# An antibody Fv against a Sulfitobacter resolvase domain

The target is the N-terminal domain of a resolvase from Sulfitobacter. Its binding site spans several helices and the neighbouring strands and loops, mixing hydrophobic and acidic side chains.

Target sequence: MPAYLISYSTATEQTRADLDEFMDVLGAVPLGECLCGLEMNLGLDAFRDWLTSQLEECDALVVIELRPRFKQSSQNLSREAVAWLEEMLKPRAV

Starting antibody Fv: VH: QVKLVESGGGVVQPGRSLRLSCEASGFKFRNAIMHWVRQAPGKGLEWVAVIEGILNMIYYADSVKGRFTISRDNSKNTVFMQMDSLRAEDTAVYYCHRHVRSEYKQESYWGQGTLVTVSS VL: DIQMTQSPSTLSASVGDRVTITCRASQFVFYYHAWYQQKPGKAPKLLIYKASNLESGVPSRFSGSGSETHFTLTISSLQPDDVATYYCQEERNFILTFGQGTKVEIK

Computed backbone of the complex, before any changes:
Amino acid sequence: MPAYLISYSTATEQTRADLDEFMDVLGAVPLGECLCGLEMNLGLDAFRDWLTSQLEECDALVVIELRPRFKQSSQNLSREAVAWLEEMLKPRAV
Amino acid sequence: QVKLVESGGGVVQPGRSLRLSCEASGFKFRNAIMHWVRQAPGKGLEWVAVIEGILNMIYYADSVKGRFTISRDNSKNTVFMQMDSLRAEDTAVYYCHRHVRSEYKQESYWGQGTLVTVSS
Amino acid sequence: DIQMTQSPSTLSASVGDRVTITCRASQFVFYYHAWYQQKPGKAPKLLIYKASNLESGVPSRFSGSGSETHFTLTISSLQPDDVATYYCQEERNFILTFGQGTKVEIK
């Protein structure tokens, strides 16, 4: 199942609040102030298209599809966030 | 007040079809996450399917994949489950279930259930 | 696929006893864990959500604890009204998984 890192920055607080609520309902894990992780069975292009439909033209968006064996380093994250990152990046058995 | 009302259960022979309905009220249905959960007589709870209202994601349990189809009609506040190629092991009470895990709200509501009996 | 295993399968205790039911997950439960009570002929009723939060209207003798792969439901003083089957439940990416159930009886 695909896993994503998502970061967005919006000009208005209402746009951010609305998207934060959607992401929470979709099950996003907070990884930082402007960063969350989401596991979802939706391809990157379709997911990005939906995210941009929630944003205004001046708003910023980054979506990265995580792959097994990507390296990561983290400091001072919650136990849930660290465990989530470790699970999503875990090497797969061939 | 949230209310979920299932209908469409009955007795059918193996290989036949049934269509279940769940009418919902008391919440904003358009974005709702809605589940079907079943319970065979004397057995535990088994999740069957979900339809998610924000991205319209749909998932099925492996035991029903390819035979059951969940759908929704927002104008009627109704979730459906089309059950094709029914088997004896599909005999159960089928519950319509609303489950939301969210930091901002927690929802868990169940209908009364509708009985489906598949026997020859 | 995550599997939820409850222990014990059946539990008999006296009124006033402290009762503990355990739920073990085959994988880390990242997102959500809950406990349900079900009486015969009724739909399940939510007791505990997000592992340890008591649902509104549920008696305070019920409590939940645990994280990751190990969760417990405790009834501090068993009452006759608590005779039921109890299910643990997790959710991951909209998919729900229930434990096999624990039937609680009064001696």

Numbering runs sequentially along each chain rather than following an antibody scheme. Every structure here, and every gain, loss or tie, is computed rather than measured. Each mutant is compared with the parent sequence, meaning the best design up to that point.

## CDR-H3 and the light-chain loops

The first mutant combines heavy-chain E103Y with light-chain F30L, and it ranks better than the start. The glutamate makes only a backbone hydrogen bond to target D24, whereas the tyrosine lies against target V29, P30 and E80 and hydrogen-bonds to S78. A neutral ring plausibly suits this partly greasy, partly acidic surface better than another negative charge. Light-chain L30 keeps the phenylalanine's contacts with target W84 and E87 but gives up A83. Neither swap is tested alone, and both enter the parent sequence.

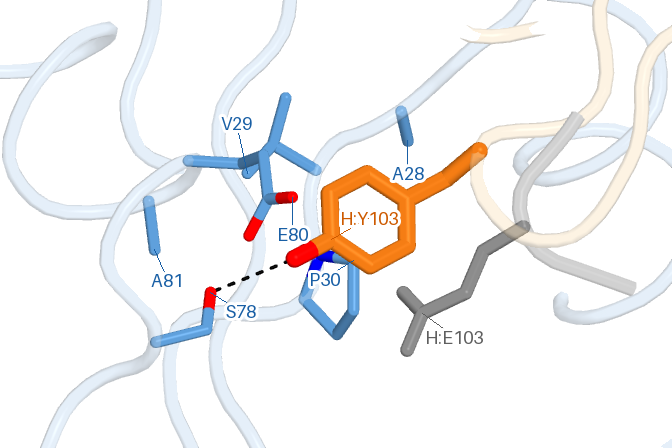
Heavy-chain E103Y near target V29, P30, S78 and E80, with the old binder laid onto the new pose, the old side chain gray, the new one orange and target residues blue. Each close-up shows one of several predicted models, with close polar atoms joined by dashes; the text follows the consensus of the predictions, so the two can differ.

Light-chain N93Y, in CDR-L3, ranks lower and is dropped. The asparagine rests against target M1; the tyrosine keeps that contact and adds packing and a hydrogen bond with target E39. Meanwhile heavy-chain Y103 leaves target E80 and gains a backbone hydrogen bond to D24. These contacts do not clearly explain the decline.

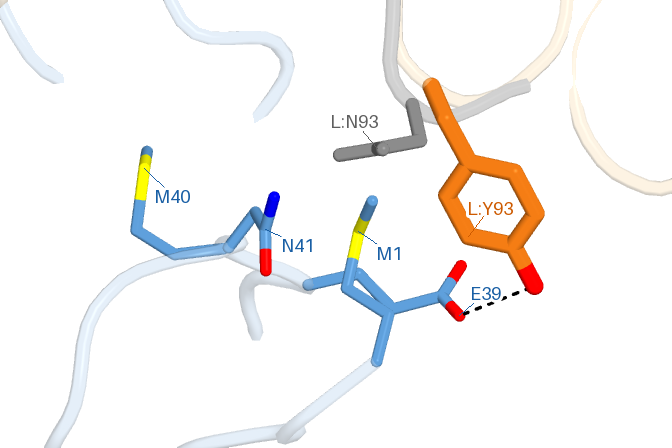
Light-chain N93Y beside target M1, E39, M40 and N41.

## The surface around target L26

With heavy-chain I54V and light-chain R92I together, the design ranks far worse. In CDR-H2, I54 nestles among target F22, V25, L26 and W50, while valine, one carbon smaller, holds only W50. Light-chain R92 forms salt bridges with target E39 and E87, which an isoleucine grazing M1 cannot replace. Either the thinner packing or the missing charge could be responsible, and neither swap is kept.

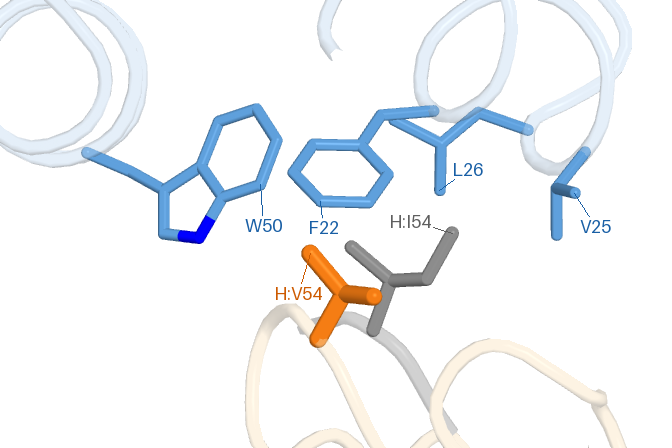
Heavy-chain I54V among target F22, V25, L26 and W50.

Heavy-chain R101K, in CDR-H3, is predicted to be helpful and joins the parent sequence. The arginine hydrogen-bonds to the backbone of target L26, whereas the lysine lies along L26 and G27. Its slimmer end may fit this surface more easily while retaining a positive charge. The gain comes even though light-chain R92 loses its salt bridge to target E87.

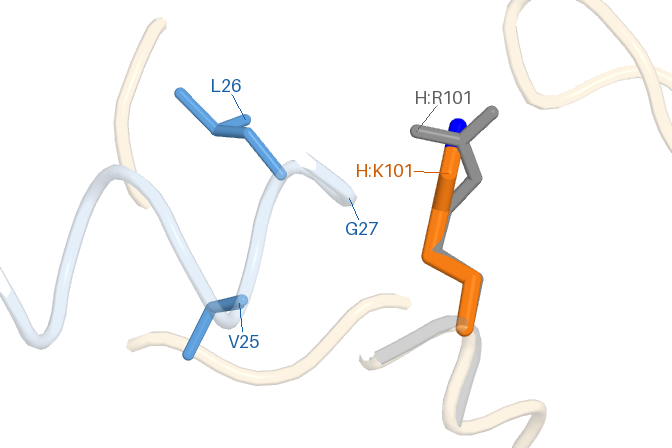
Heavy-chain R101K next to target V25, L26 and G27.

A mutant carrying heavy-chain L55R and light-chain Y31F ranks far lower and is discarded. The complex cannot be placed with confidence, so no new contacts can be read from it. In the parent sequence, heavy-chain L55 sits against target L26, M40 and W50, and light-chain Y31 only brushes target G27 and V29. A charge in the leucine's hydrophobic surroundings is the likelier problem, though this pair alone cannot establish that.

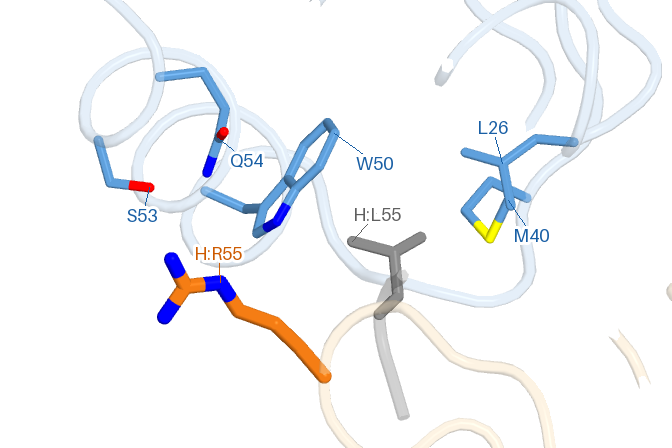
Heavy-chain L55R near target L26, M40 and W50, with the mutant laid onto the earlier design's pose.

Pairing heavy-chain L55F with heavy-chain K101G gives a design that ranks worse. The phenylalanine keeps the leucine's partners and extends to target L42 and F47, but the glycine abandons the lysine's contacts with target L26 and G27. The salt bridge from heavy-chain K28 to target E21 also disappears. The ring's own effect remains unknown, and both swaps are left behind.

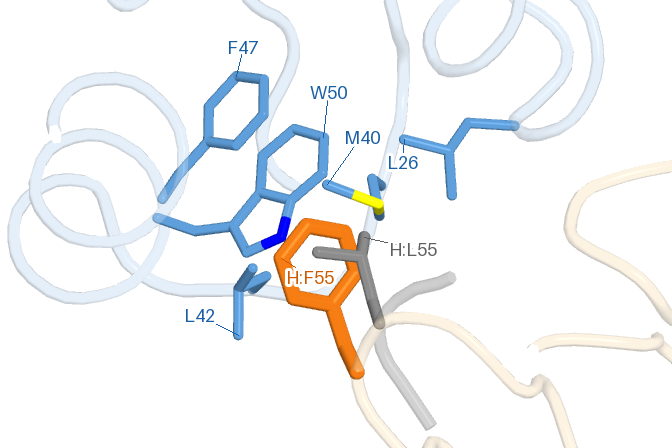
Heavy-chain L55F among target L26, M40, L42, F47 and W50.

## Along the CDR-H3 and CDR-H2 loops

Heavy-chain H99F is predicted to be harmless, ranking about level with the parent sequence. Neither histidine nor phenylalanine makes a lasting contact with the target from this CDR-H3 position, which probably explains the tie. Nearby, heavy-chain I33 picks up target V25, but the swap is not adopted.

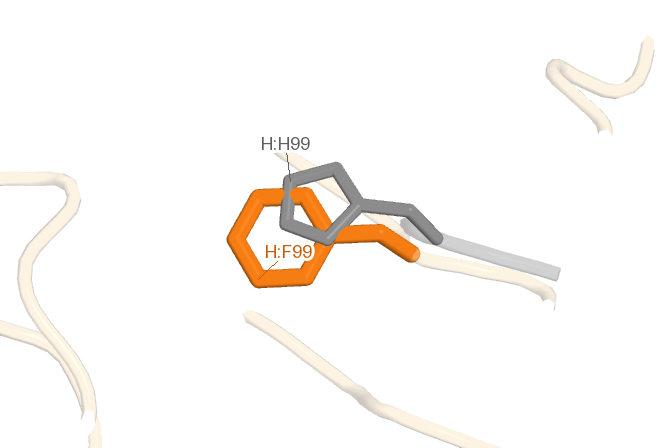
Heavy-chain H99F, with no target residue close enough to be drawn.

The mutant with heavy-chain E52A and K101N ranks far worse, so the parent sequence stands. The glutamate only skims target L26, and the alanine has no stable contact. Asparagine, shorter than lysine and uncharged, loses target L26 and G27, and the heavy-chain K28 salt bridge goes as well. Together with the glycine result, this suggests that heavy-chain position 101 needs length or charge, although both replacements come with a second swap.

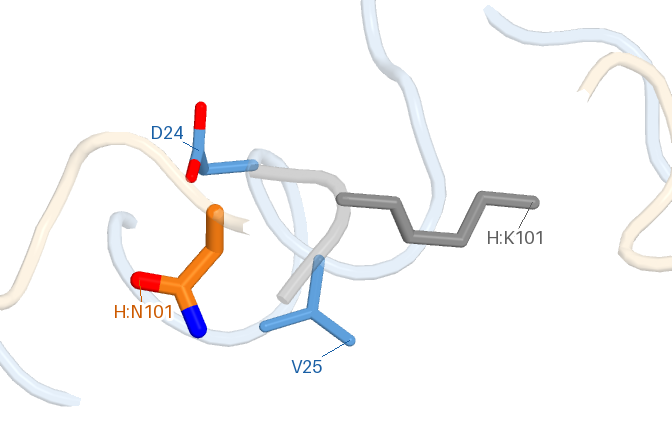
Heavy-chain K101N near target D24 and V25, with the old binder laid onto the new pose.

Heavy-chain Y59R with light-chain Y31S is predicted to be very harmful and is not carried forward. At heavy-chain position 59, both side chains just reach target N41. The light-chain serine trades the tyrosine's faint contact with target G27 and V29 for an equally faint one with E80. Such small direct changes hardly explain so large a drop. The rings may support their neighbours, since heavy-chain M57 loses target N41 and heavy-chain K101 loses target L26.

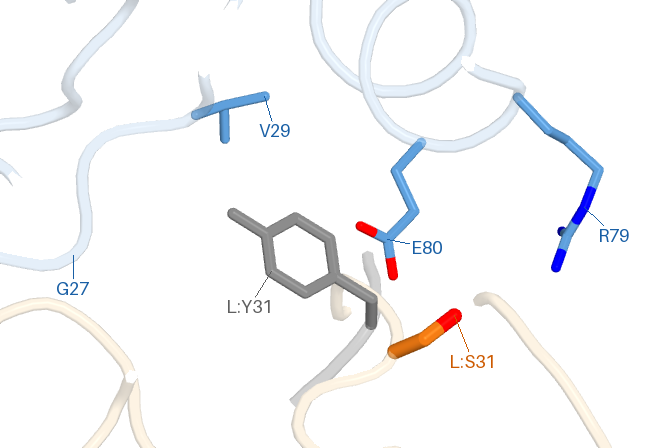
Light-chain Y31S near target G27, V29, R79 and E80.

Combining heavy-chain I54W and light-chain F94H ranks far below the parent sequence, and both are dropped. Tryptophan retains target F22 and W50 and adds a backbone hydrogen bond to W50, but lacks the isoleucine's contacts with V25 and L26. In CDR-L3, F94 covers target L26 and M40, while the more polar histidine hardly meets L26. Heavy-chain L55 slips off that leucine too, so the shared cost may be poorer burial of target L26.

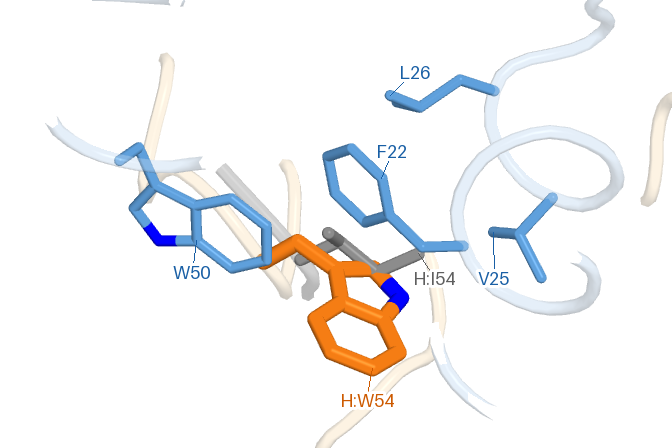
Heavy-chain I54W among target F22, V25, L26 and W50.

On its own, heavy-chain S102G ranks lower and is set aside. Serine hydrogen-bonds to target D24, which glycine only grazes. Heavy-chain K101 also loses target L26, and heavy-chain Y103 loses target V29. Removing the hydroxyl and adding backbone flexibility may loosen this whole stretch of CDR-H3.

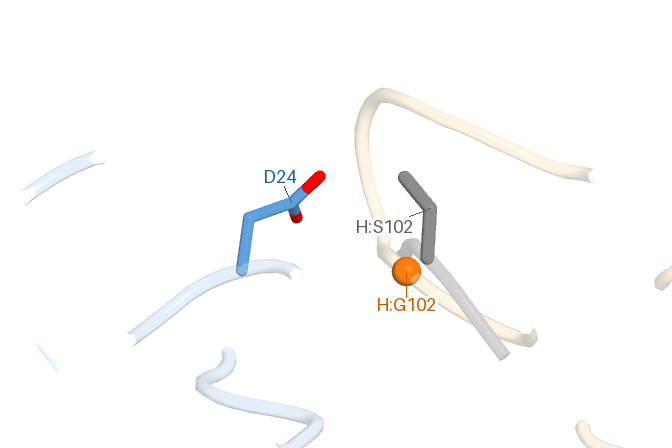
Heavy-chain S102G beside target D24.

## The light-chain aromatics and the N41 loop

Light-chain F94I ranks far worse and is rejected. The phenylalanine lies on target L26 and M40, but isoleucine finds no consistent partner. The effect spreads to the heavy chain, where I54 loses target V25 and L26, and K28 loses its salt bridge. Hydrophobicity alone seems insufficient here: given the histidine mutant as well, the position appears to need a large, nonpolar ring.

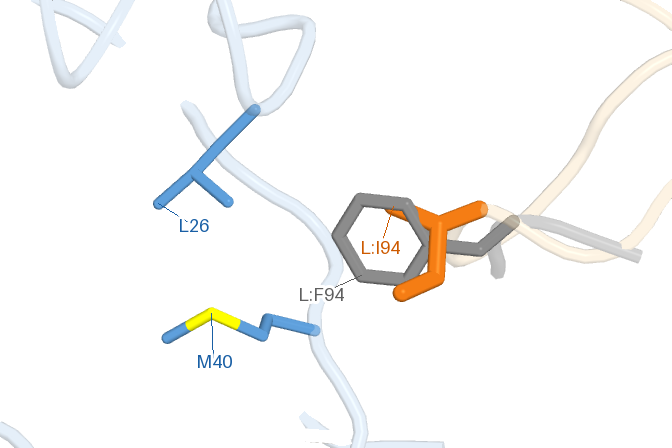
Light-chain F94I near target L26 and M40.

Tested alone, light-chain Y31F ranks about the same, and the parent sequence keeps its tyrosine. Phenylalanine settles against target V29, E80 and W84, where tyrosine only brushes G27 and V29, yet the closer packing brings no predicted advantage. The hydroxyl looks dispensable in this background. The tie also points to heavy-chain L55R as the main cause of the earlier pair's large drop.

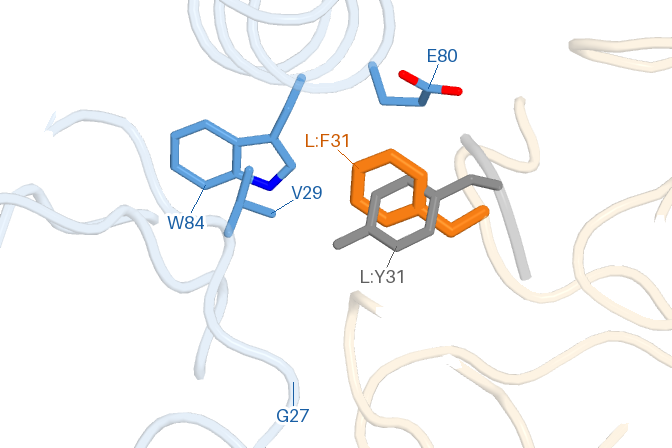
Light-chain Y31F among target G27, V29, E80 and W84.

When heavy-chain M57L accompanies light-chain Y31F, the mutant ranks worse and is not kept. The light-chain phenylalanine makes the same contacts as it does alone, which implicates the CDR-H2 swap. Methionine rests on target N41, while leucine loses it and just touches M40. The longer, unbranched side chain probably reaches this target loop more readily.

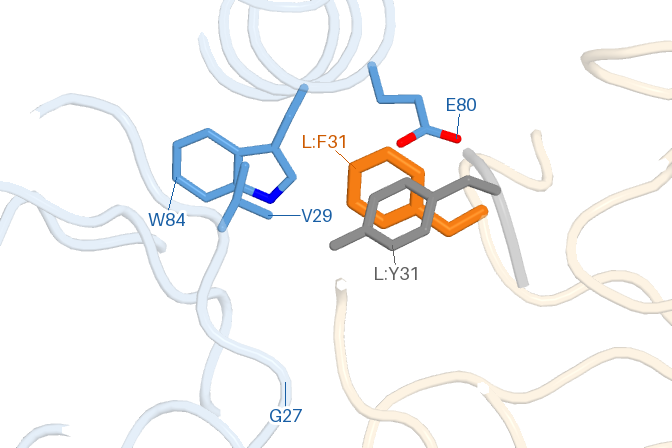
Light-chain Y31F, in the mutant that also carries heavy-chain M57L, near target G27, V29, E80 and W84.

## CDR-H1 and the helix bearing target F22

Heavy-chain N31I ranks higher and becomes part of the parent sequence. Asparagine contacts only target F22, whereas isoleucine spreads across E21, F22 and V25. A branched hydrocarbon plausibly covers this largely nonpolar helix face better than an amide does. Heavy-chain K28 now also packs against target E21, and heavy-chain Y59 gains a hydrogen bond to target N41.

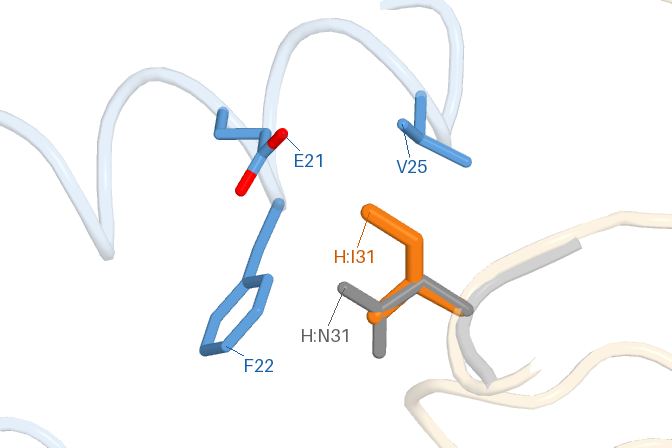
Heavy-chain N31I against target E21, F22 and V25.

## What the target wants

The best design overall carries heavy-chain N31I, R101K and E103Y with light-chain F30L. It ranks far better than the start, and its interface is predicted with confidence.

Final sequence: VH: QVKLVESGGGVVQPGRSLRLSCEASGFKFRIAIMHWVRQAPGKGLEWVAVIEGILNMIYYADSVKGRFTISRDNSKNTVFMQMDSLRAEDTAVYYCHRHVKSYYKQESYWGQGTLVTVSS VL: DIQMTQSPSTLSASVGDRVTITCRASQFVLYYHAWYQQKPGKAPKLLIYKASNLESGVPSRFSGSGSETHFTLTISSLQPDDVATYYCQEERNFILTFGQGTKVEIK

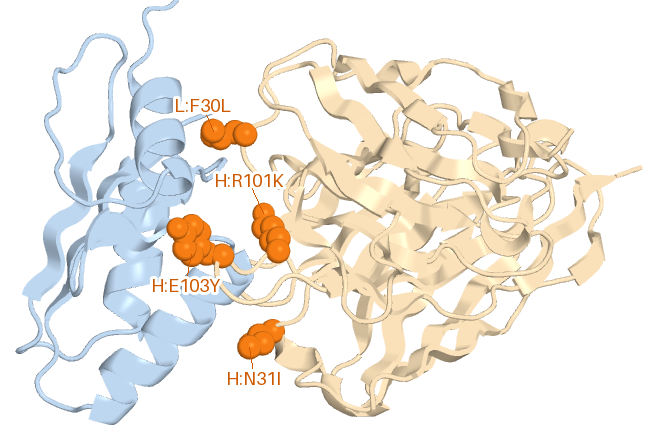
The whole final complex, with the target pale blue, the binder pale orange and side chains that differ from the start shown as orange spheres.

The predictions favor close hydrophobic cover over target F22, V25, L26, M40 and W50. Heavy-chain I31, I33, I54 and L55 supply it with branched aliphatic side chains, and light-chain F94 with an aromatic ring. In CDR-H3, they favor lysine at 101 along target L26 and G27, serine at 102 for the hydrogen bond to D24, and tyrosine at 103 over V29 and P30.

Around that centre, the best model pairs heavy-chain K28 with target E21 and light-chain R92 with target E39, while heavy-chain M57 and Y59 meet target N41. Light-chain L30 and Y31 contact target W84, and in this model the tyrosine hydrogen-bonds to both W84 and E39, although phenylalanine is tolerated there in an earlier background.

The clearest swaps to avoid are light-chain F94I and N93Y, heavy-chain S102G and, by inference, heavy-chain L55R and M57L. Resizing heavy-chain I54, shortening heavy-chain K101 and removing the charge of light-chain R92 also look risky, though each is seen only in combination. Extra contacts alone do not guarantee a better ranking, particularly when established ones are lost elsewhere.